# Tuning a helical minibinder against TsaE

The target is the tRNA threonylcarbamoyladenosine biosynthesis protein TsaE from an Omnitrophica bacterium: MKITTRKPQETSAVGKALARHLQPGDIILLVGDLGSGKTTFVKGVAAGLRLKPDAVHSPTFVLMNIYEGRLPLFHFDLYRLDPGEQMNGLGLDEFLYGDGVALVEWADRMGGWTPREYLRLDLTHGGEEKRTLVLKAKGARYRQLLENVKAAFR

The starting design is a 65-residue minibinder: MKRWLRRLIRIAERFLREESSREIRRRYRELIEQIRNGAPVDEINQAAAVIFELVREQRRRRRRR

A model of the two together, with the target as the first chain:
Amino acid sequence: MKITTRKPQETSAVGKALARHLQPGDIILLVGDLGSGKTTFVKGVAAGLRLKPDAVHSPTFVLMNIYEGRLPLFHFDLYRLDPGEQMNGLGLDEFLYGDGVALVEWADRMGGWTPREYLRLDLTHGGEEKRTLVLKAKGARYRQLLENVKAAFR
Amino acid sequence: MKRWLRRLIRIAERFLREESSREIRRRYRELIEQIRNGAPVDEINQAAAVIFELVREQRRRRRRR
Repeated sequence: MKITTRKPQETSAVGKALARHLQPGDIILLVGDLGSGKTTFVKGVAAGLRLKPDAVHSPTFVLMNIYEGRLPLFHFDLYRLDPGEQMNGLGLDEFLYGDGVALVEWADRMGGWTPREYLRLDLTHGGEEKRTLVLKAKGARYRQLLENVKAAFR
Repeated sequence: MKRWLRRLIRIAERFLREESSREIRRRYRELIEQIRNGAPVDEINQAAAVIFELVREQRRRRRRR
């Protein structure tokens, strides 16, 4: 599924639409360069989970922040994860597979710890404020989640 | 107590039992205390982040031995 957004509010709206269909245990992987809209998308998800409007910040200097809304949100930022470093050695895997929603920024750094099933969002620049969002589902749960999001964006 | 807070305590207690560093052990104990005393989520996130950095730095030093 491919969505083109022309401004940050549209990128945030995609996140908000996705949030309506999220369930405990859902894993969302975000891949994209700096400024591609990952954190803007995450803020949209947070709004859809009924978090306070300014609660979410990218945890660039920490590996994970936890927020509470309709569901617990485990927000990972793997930008500072070193090559060969492992998430399970820090106990972070217990939150990835926990009873909340995991949002993983810089998920291409997961390496061999990438889960078998997920919804993946690839964000790229499309010029100025334009962004291209490509959603890829792996697993039956996430194919259904993707269909629900498609219905919201007919 | 919320389930993810209990999970964080269990993780901290597991690593505390296996940790030899006096500073890292103290910070795990402080984190557990903060959670049990109902500290704001932002303070819990920050305390956990400090521990993650200390453990990561310790593992880098051990790898270079």

The site spans the target's strand residues M64 to E68, P72 and F74, its helical L92, E94 and F95, and nearby loops, including V62, L63 and much of R80 to G91. The binder meets it mainly with helices 1 and 3.

Nothing here is measured in a lab: all structures are predicted, and each effect is judged from the prediction. Every trial mutates the best design so far, called the incumbent.

## 1. What does I11G + F52Y + R60H do?

Predicted binding is essentially unchanged. In helix 1, I11 packs against the target's E94 and F95, while glycine only grazes E94. In helix 3, Y52 keeps phenylalanine's contact with the target's L92 and adds L90, but H60 gives up a salt bridge to its D82. Gains and losses may cancel, and the starting design stays.

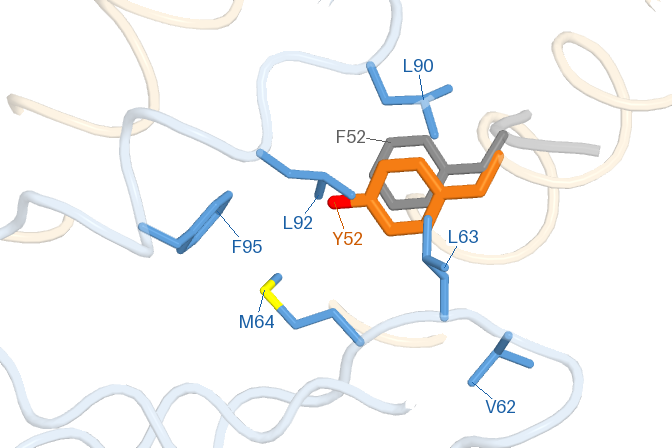
F52Y near the target's L63, L90 and L92, with the old side chain gray, the new one orange and target residues blue. Throughout, dashed lines are the polar contacts of just the one model drawn; the text counts only contacts that most of the models share.

## 2. How does K2R + I11K + A49F fare?

Computed binding goes down. The variant has no reliable pose, so explanations rest on the old contacts. K2, just before helix 1, pairs with the target's E68, as arginine plausibly could. Likelier problems are a charge at position 11, beside the target's F95, and a bulky ring where A49 meets its V62.

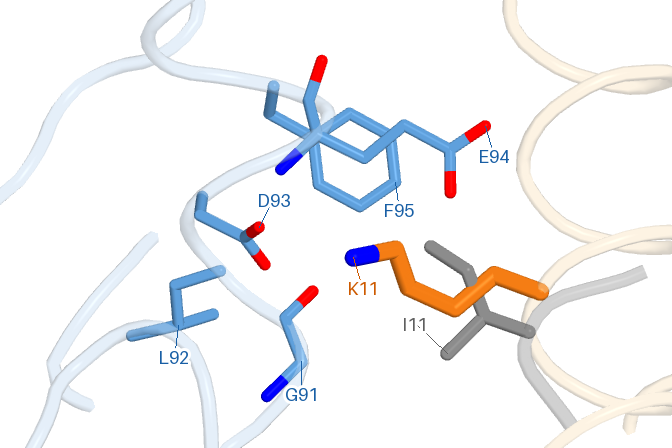
I11K beside the target's G91, E94 and F95.

## 3. What comes of V55E + R56Y in helix 3?

Predicted binding is weaker, and the model cannot place the binder with confidence. V55 rests on the target's L90, an awkward neighbor for an acid. R56 forms a salt bridge with the target's E85 and a hydrogen bond to its R80 backbone, and tyrosine lacks the charge for that role. Either mutation could be responsible.

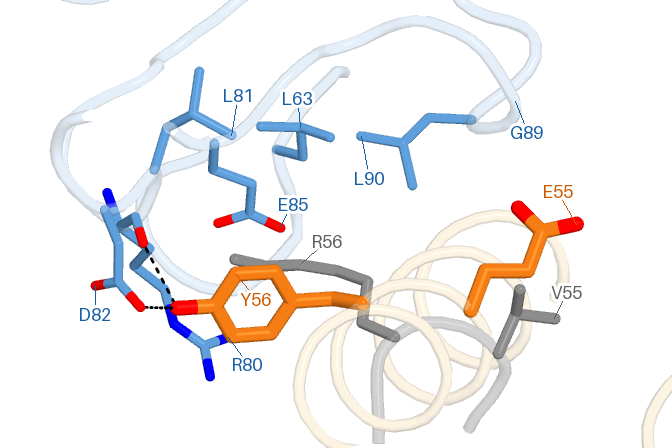
V55E + R56Y near the target's R80, E85 and L90.

## 4. Where does R7W + R59M + R60I lead?

It is inferior by the score, with an uncertain pose. Three arginines become hydrophobic at once. In the incumbent, R7 and R60 pair with the target's D99 and D82, and R59 hydrogen-bonds to its G89 backbone. Removing so much positive charge near an acidic surface is a plausible cause.

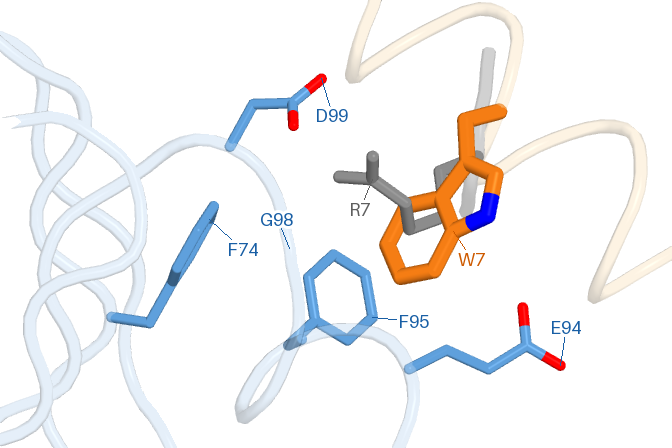
R7W laid onto the earlier design's pose, near the target's E94, F95 and D99.

## 5. What happens with W4E + R59L?

Predicted binding holds about level, so neither mutation is kept. W4, early in helix 1, covers the target's I66, E68, P72 and F74. Glutamate retains only the last two and sits near the like-charged D99. L59 still touches the target's G89 but loses the hydrogen bond. A new salt bridge from the binder's R60 to the target's E85 may compensate, but neither original side chain looks indispensable.

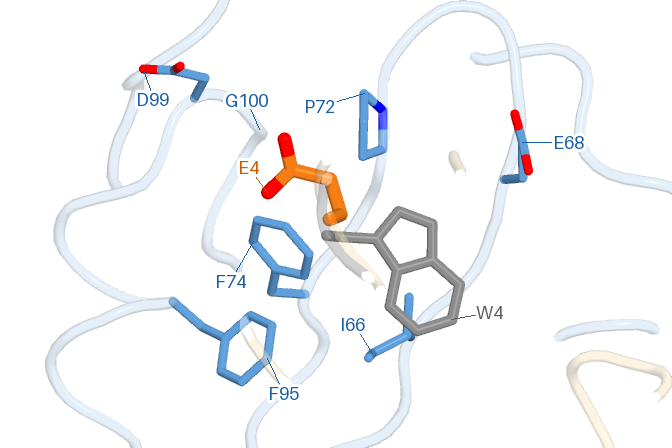
W4E beside the target's P72, F74 and D99.

## 6. What is the effect of K2I + I11F?

Predicted binding is reduced, and no dependable pose emerges. Isoleucine cannot reproduce K2's salt bridge to the target's E68, though trial 5 loses that bridge without a net cost. That casts some suspicion on F11, whose ring may be too large for the space beside the target's E94 and F95.

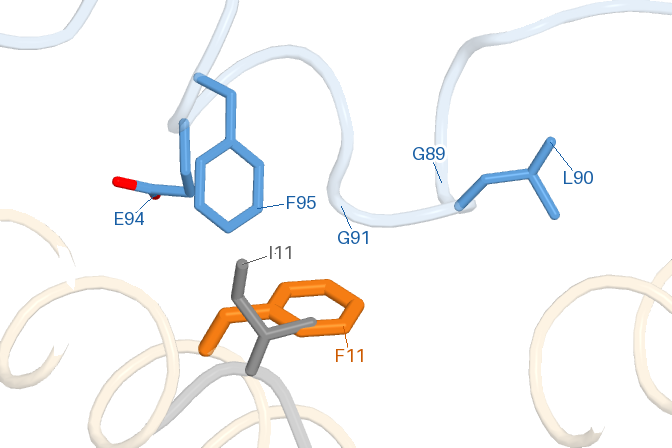
I11F near the target's G91, E94 and F95.

## 7. How does R14M + F15Y + F52Y compare?

Computed binding falls, leaving the pose unresolved. Methionine removes the charge that pairs R14 with the target's E94, and Y15 brings a hydroxyl to where F15 lies on its L90 and G91. F52Y is tolerated in trial 1, so the two helix 1 mutations are the likelier culprits.

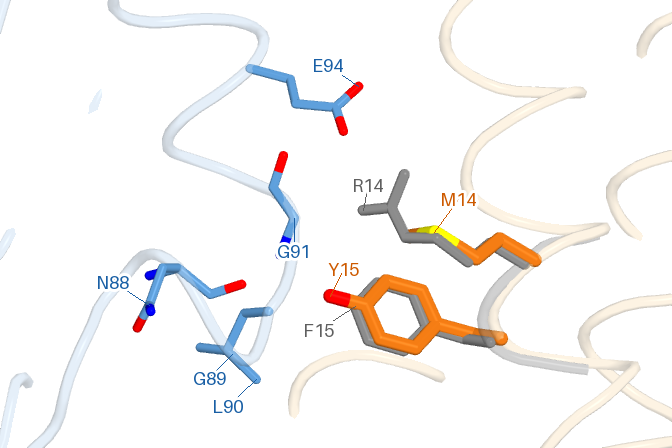
R14M + F15Y near the target's L90, G91 and E94.

## 8. What does R7K do on its own?

Predicted binding is stronger, and this becomes the incumbent. R7 lies against the target's F95 and pairs with its D99. Lysine gives up that bridge, packs on both E94 and F95, and hydrogen-bonds to the E94 backbone. The binder's R10 also gains a salt bridge to that glutamate. The slimmer side chain seems to suit this target helix better while preserving the charge.

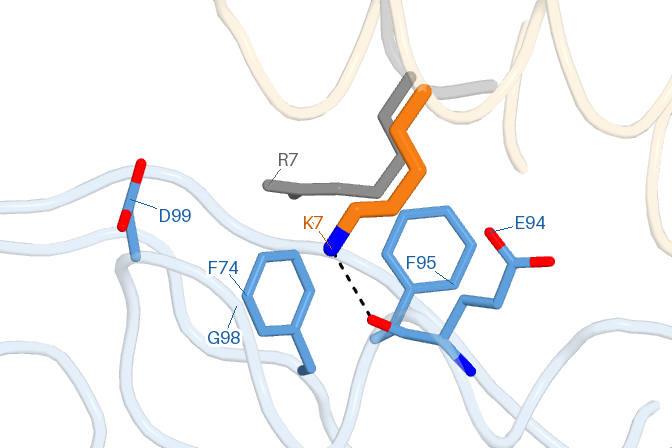
R7K among the target's E94, F95 and D99.

## 9. What follows from W4P + V41Q + R60K?

Computed binding goes up, and all three carry forward. Proline, often comfortable in a helix's first turn, keeps contact with the target's E68, P72 and F74, though it loses I66 and a hydrogen bond to E68. In helix 3, position 41 switches from the target's E68 to its I66. K60 keeps the bridge to the target's D82 without arginine's close approach to the positive R80. The credit cannot be divided among them.

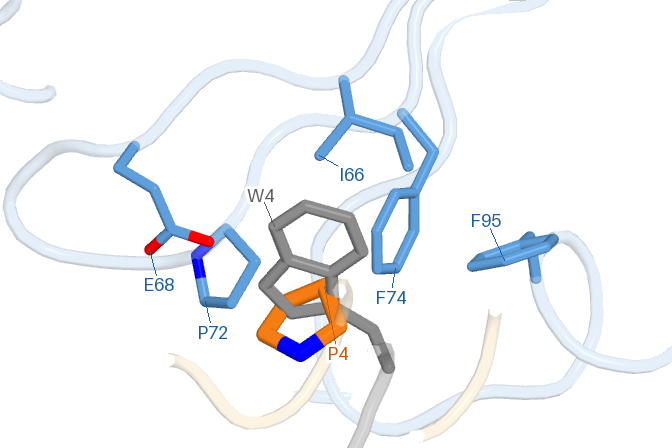
W4P against the target's E68, P72 and F74.

## 10. What does L16A + A48S + A49G change?

Predicted binding is about the same, and the incumbent stands. Position 16 has no lasting target contact either way. In helix 3, S48 just brushes the target's M64, and G49 loosens alanine's contact with its V62. The target's R80 gains a salt bridge from the binder's E53 but also comes near the like-charged R56, perhaps an even trade.

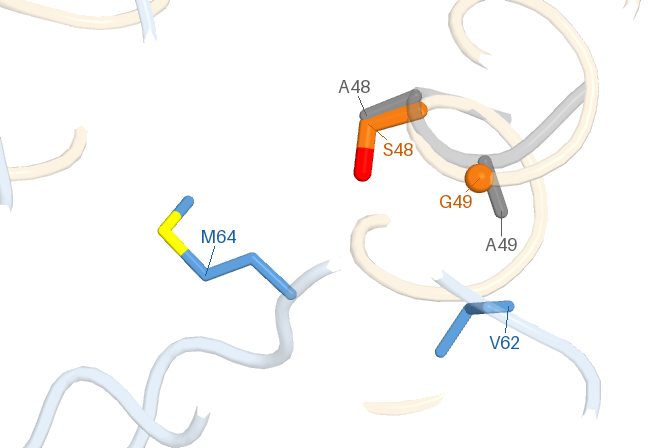
A48S + A49G beside the target's V62 and M64.

## 11. What about F52E alone?

Predicted binding is much weaker, with no trustworthy pose. F52 sits against the target's L63 and L92. Glutamate would put a charge between these leucines with nothing to replace its lost water. As a single mutation, this is good evidence that position 52 needs a largely hydrophobic side chain.

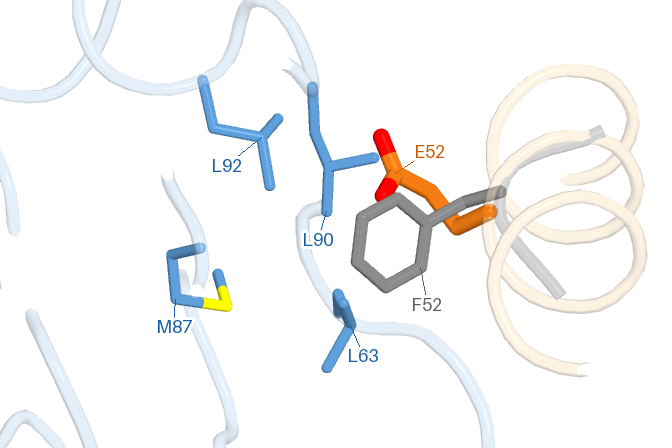
F52E laid onto the earlier design's pose, near the target's L63, L90 and L92.

## 12. How does K2L + R59H + K60M turn out?

The variant is inferior by the score. L2 still touches the target's E68, so the clearer changes are in helix 3. H59 loses arginine's hydrogen bonds to the target's N88 and G89 backbone, and M60 cannot pair with its D82. The binder's I11, Y28 and I51 now meet the target's L90 while V55 leaves it, suggesting a shifted fit that fails to repay the polar losses.

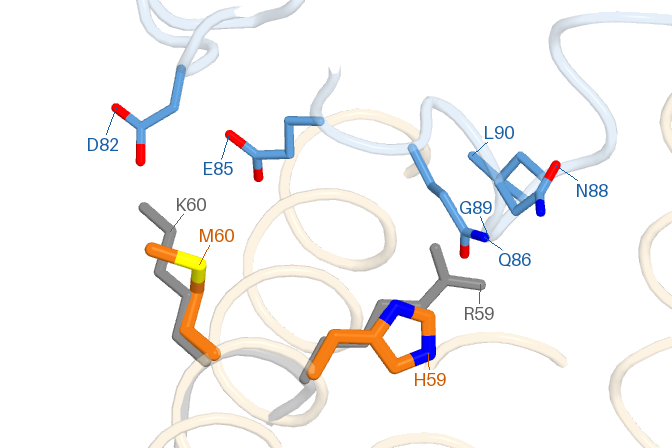
R59H + K60M near the target's D82, E85, N88 and G89.

## 13. What does Q41W bring?

Computed binding drops sharply. Q41 packs on the target's I66, and tryptophan keeps that contact while adding E68, so the contacts do not explain the result. A rigid ring may simply fit poorly against this strand. Touching more of the target does not guarantee a better prediction.

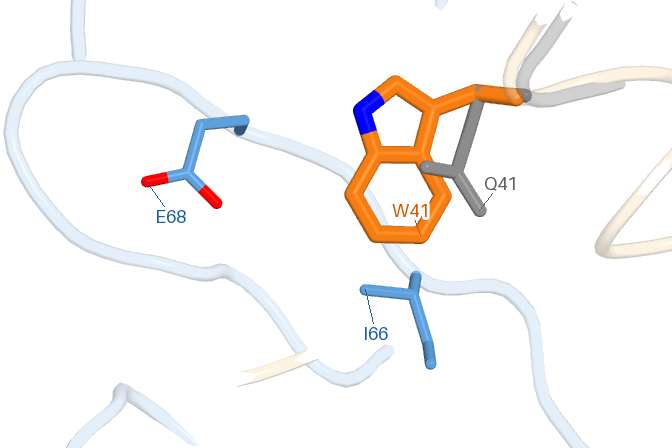
Q41W beside the target's I66 and E68.

## 14. What results from R3Q + A49L + K60R?

Predicted binding is greatly reduced, and the binder's placement becomes uncertain. Q3 removes the charge paired with the target's D99, while R60 restores a residue that earlier incumbents accommodate. Leucine may crowd the target's V62, echoing A49F in trial 2, although neither enlargement is tested alone.

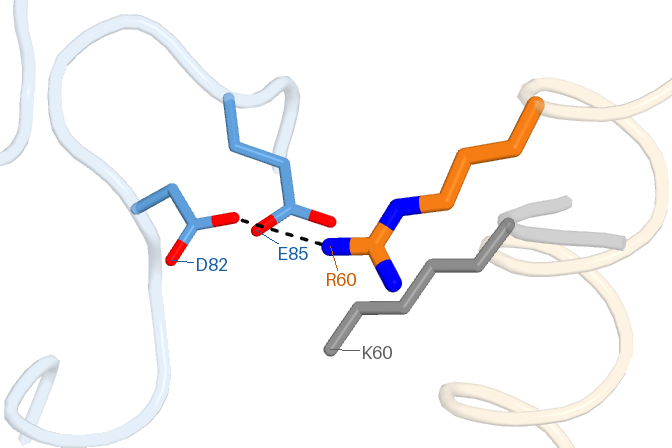
K60R near the target's D82 and E85.

## 15. Where does R3A + A49G + Q58A land?

It is superior by the score and takes over as incumbent. A3 drops the bridge to the target's D99, G49 scarcely reaches its V62, and position 58 remains out of steady contact. The binder's E53 now pairs with the target's R80, and R56 gains packing on its L90 despite nearing that positive R80. Glycine may let helix 3 settle closer, but it also appears in the neutral trial 10, so it cannot claim the gain.

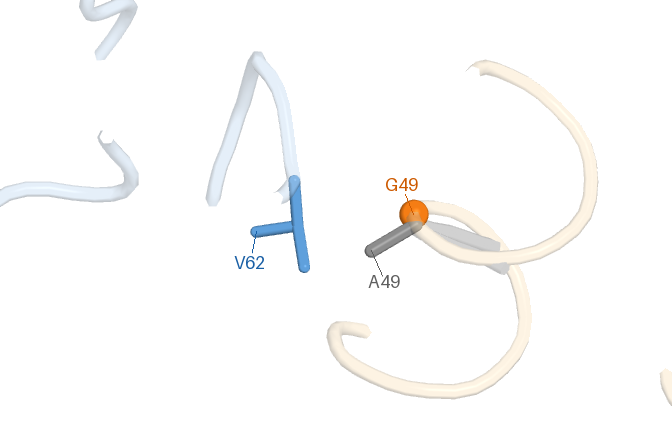
A49G next to the target's V62.

## 16. What does R56H do by itself?

Computed binding goes down steeply. Histidine still hydrogen-bonds to the target's E85, but the salt bridge, the bond to its R80 backbone and the packing on its L90 all disappear. The binder's R59 also lets go of the target's N88 backbone. A short, mostly neutral ring apparently cannot span this loop as arginine does.

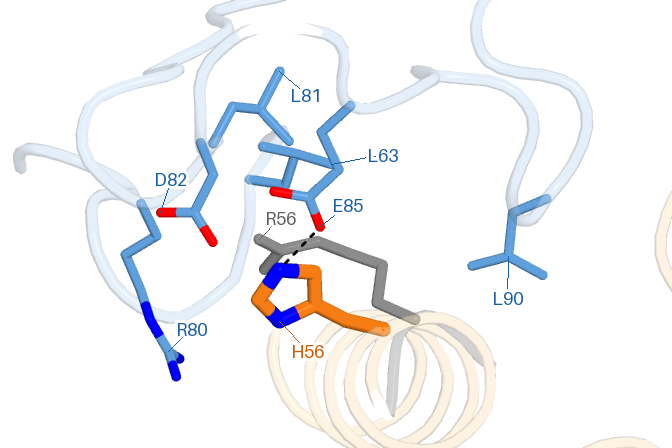
R56H among the target's R80, E85 and L90.

## 17. How does F15L + I32A play out?

Predicted binding is improved, and both mutations join the incumbent. F15 spreads over the target's G89, L90 and G91, whereas leucine touches only L90. Position 32, in helix 2, has no steady target contact before or after. Other contacts fade too, including the bridge from the binder's E53 to the target's R80, so the contacts leave the gain unexplained. Easier packing among the binder's helices is one possibility.

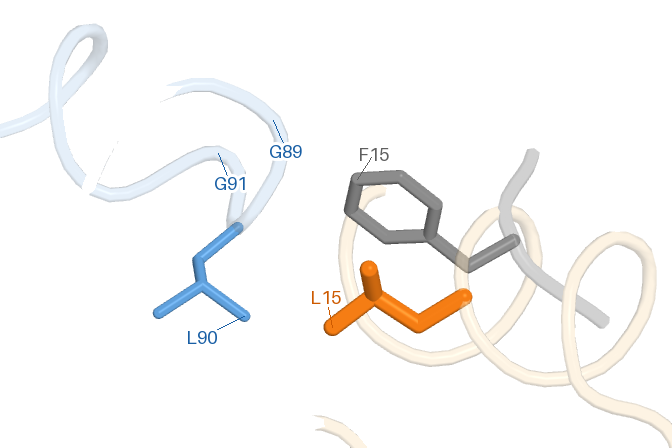
F15L beside the target's G89, L90 and G91.

## 18. What comes of F52M + R56H + R59H?

Predicted binding is far weaker. M52 extends phenylalanine's contact with the target's L92 to L63 and L90. However, H56 keeps only a hydrogen bond to the target's E85, H59 loses its G89 backbone, and the binder's K60 stops pairing with E85. R56H is costly alone and could account for the drop, leaving methionine's merit open.

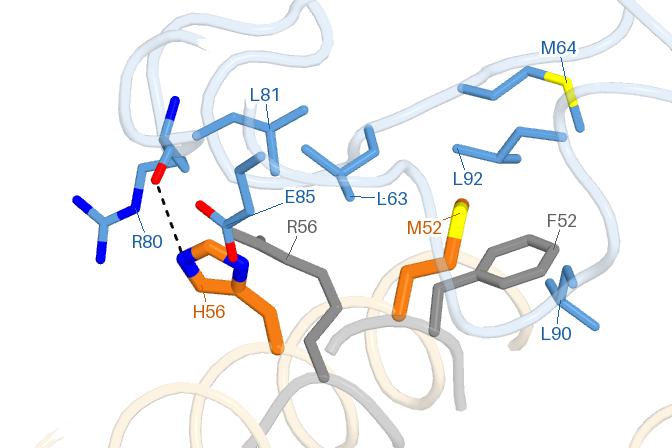
F52M + R56H near the target's L63, R80, E85 and L92.

## 19. What happens with L8I + I11H in helix 1?

Computed binding falls heavily, and no convincing pose is found. L8 and I11 both press on the target's F95, with I11 also touching its G91 and E94. Isoleucine branches closer to the backbone than leucine, and histidine adds a polar ring. Either could disturb this hydrophobic patch.

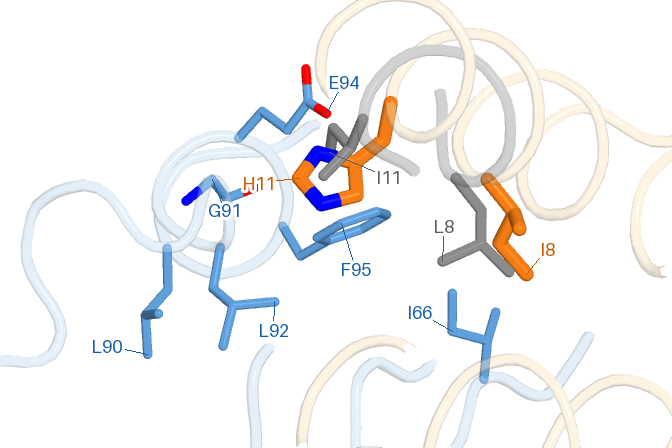
L8I + I11H around the target's G91, E94 and F95.

## What does this target want from a binder?

The best design overall is the incumbent from trial 17: MKAPLRKLIRIAERLLREESSREIRRRYRELAEQIRNGAPQDEINQAAGVIFELVREARKRRRRR

It carries R3A + W4P + R7K + F15L + I32A + V41Q + A49G + Q58A + R60K. Its predicted binding is far stronger than the starting design's, and its modelled interface is confident.

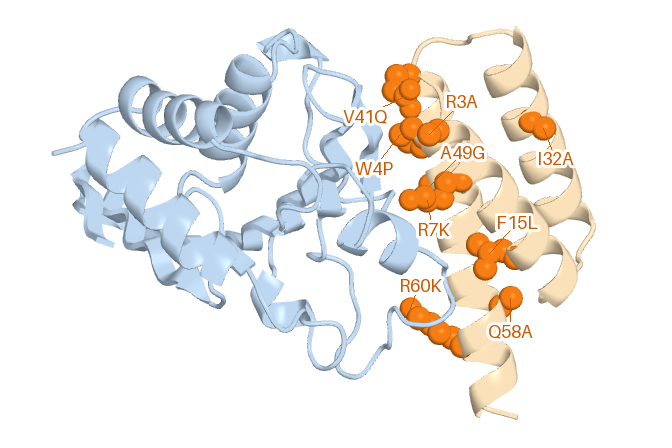
The final complex, with the target pale blue, the binder pale orange and side chains that differ from the start as orange spheres.

The predictions favor a hydrophobic center: binder L8 and I11 on the target's F95, L15 and V55 on its L90, and F52 on its L92. Proline at position 4 suffices against the target's P72 and F74.

Around that center, they favor flexible polar side chains that reach the target's backbone. The binder's K7 bonds to the target's E94, Q41 and N45 to its I66, R56 to its R80, and R59 to its G89. R56 and K60 also supply positive charge for the target's E85, with K60 reaching D82 as well. Single mutations give the firmest support to K7, F52 and R56.

The predictions argue against an acid at binder position 52, tryptophan at 41 and histidine at 56. More tentatively, since the evidence comes from combined mutations, they favor keeping 49 small, keeping rings and charges out of 11, and avoiding the loss of positive charge at 59 and 60 together.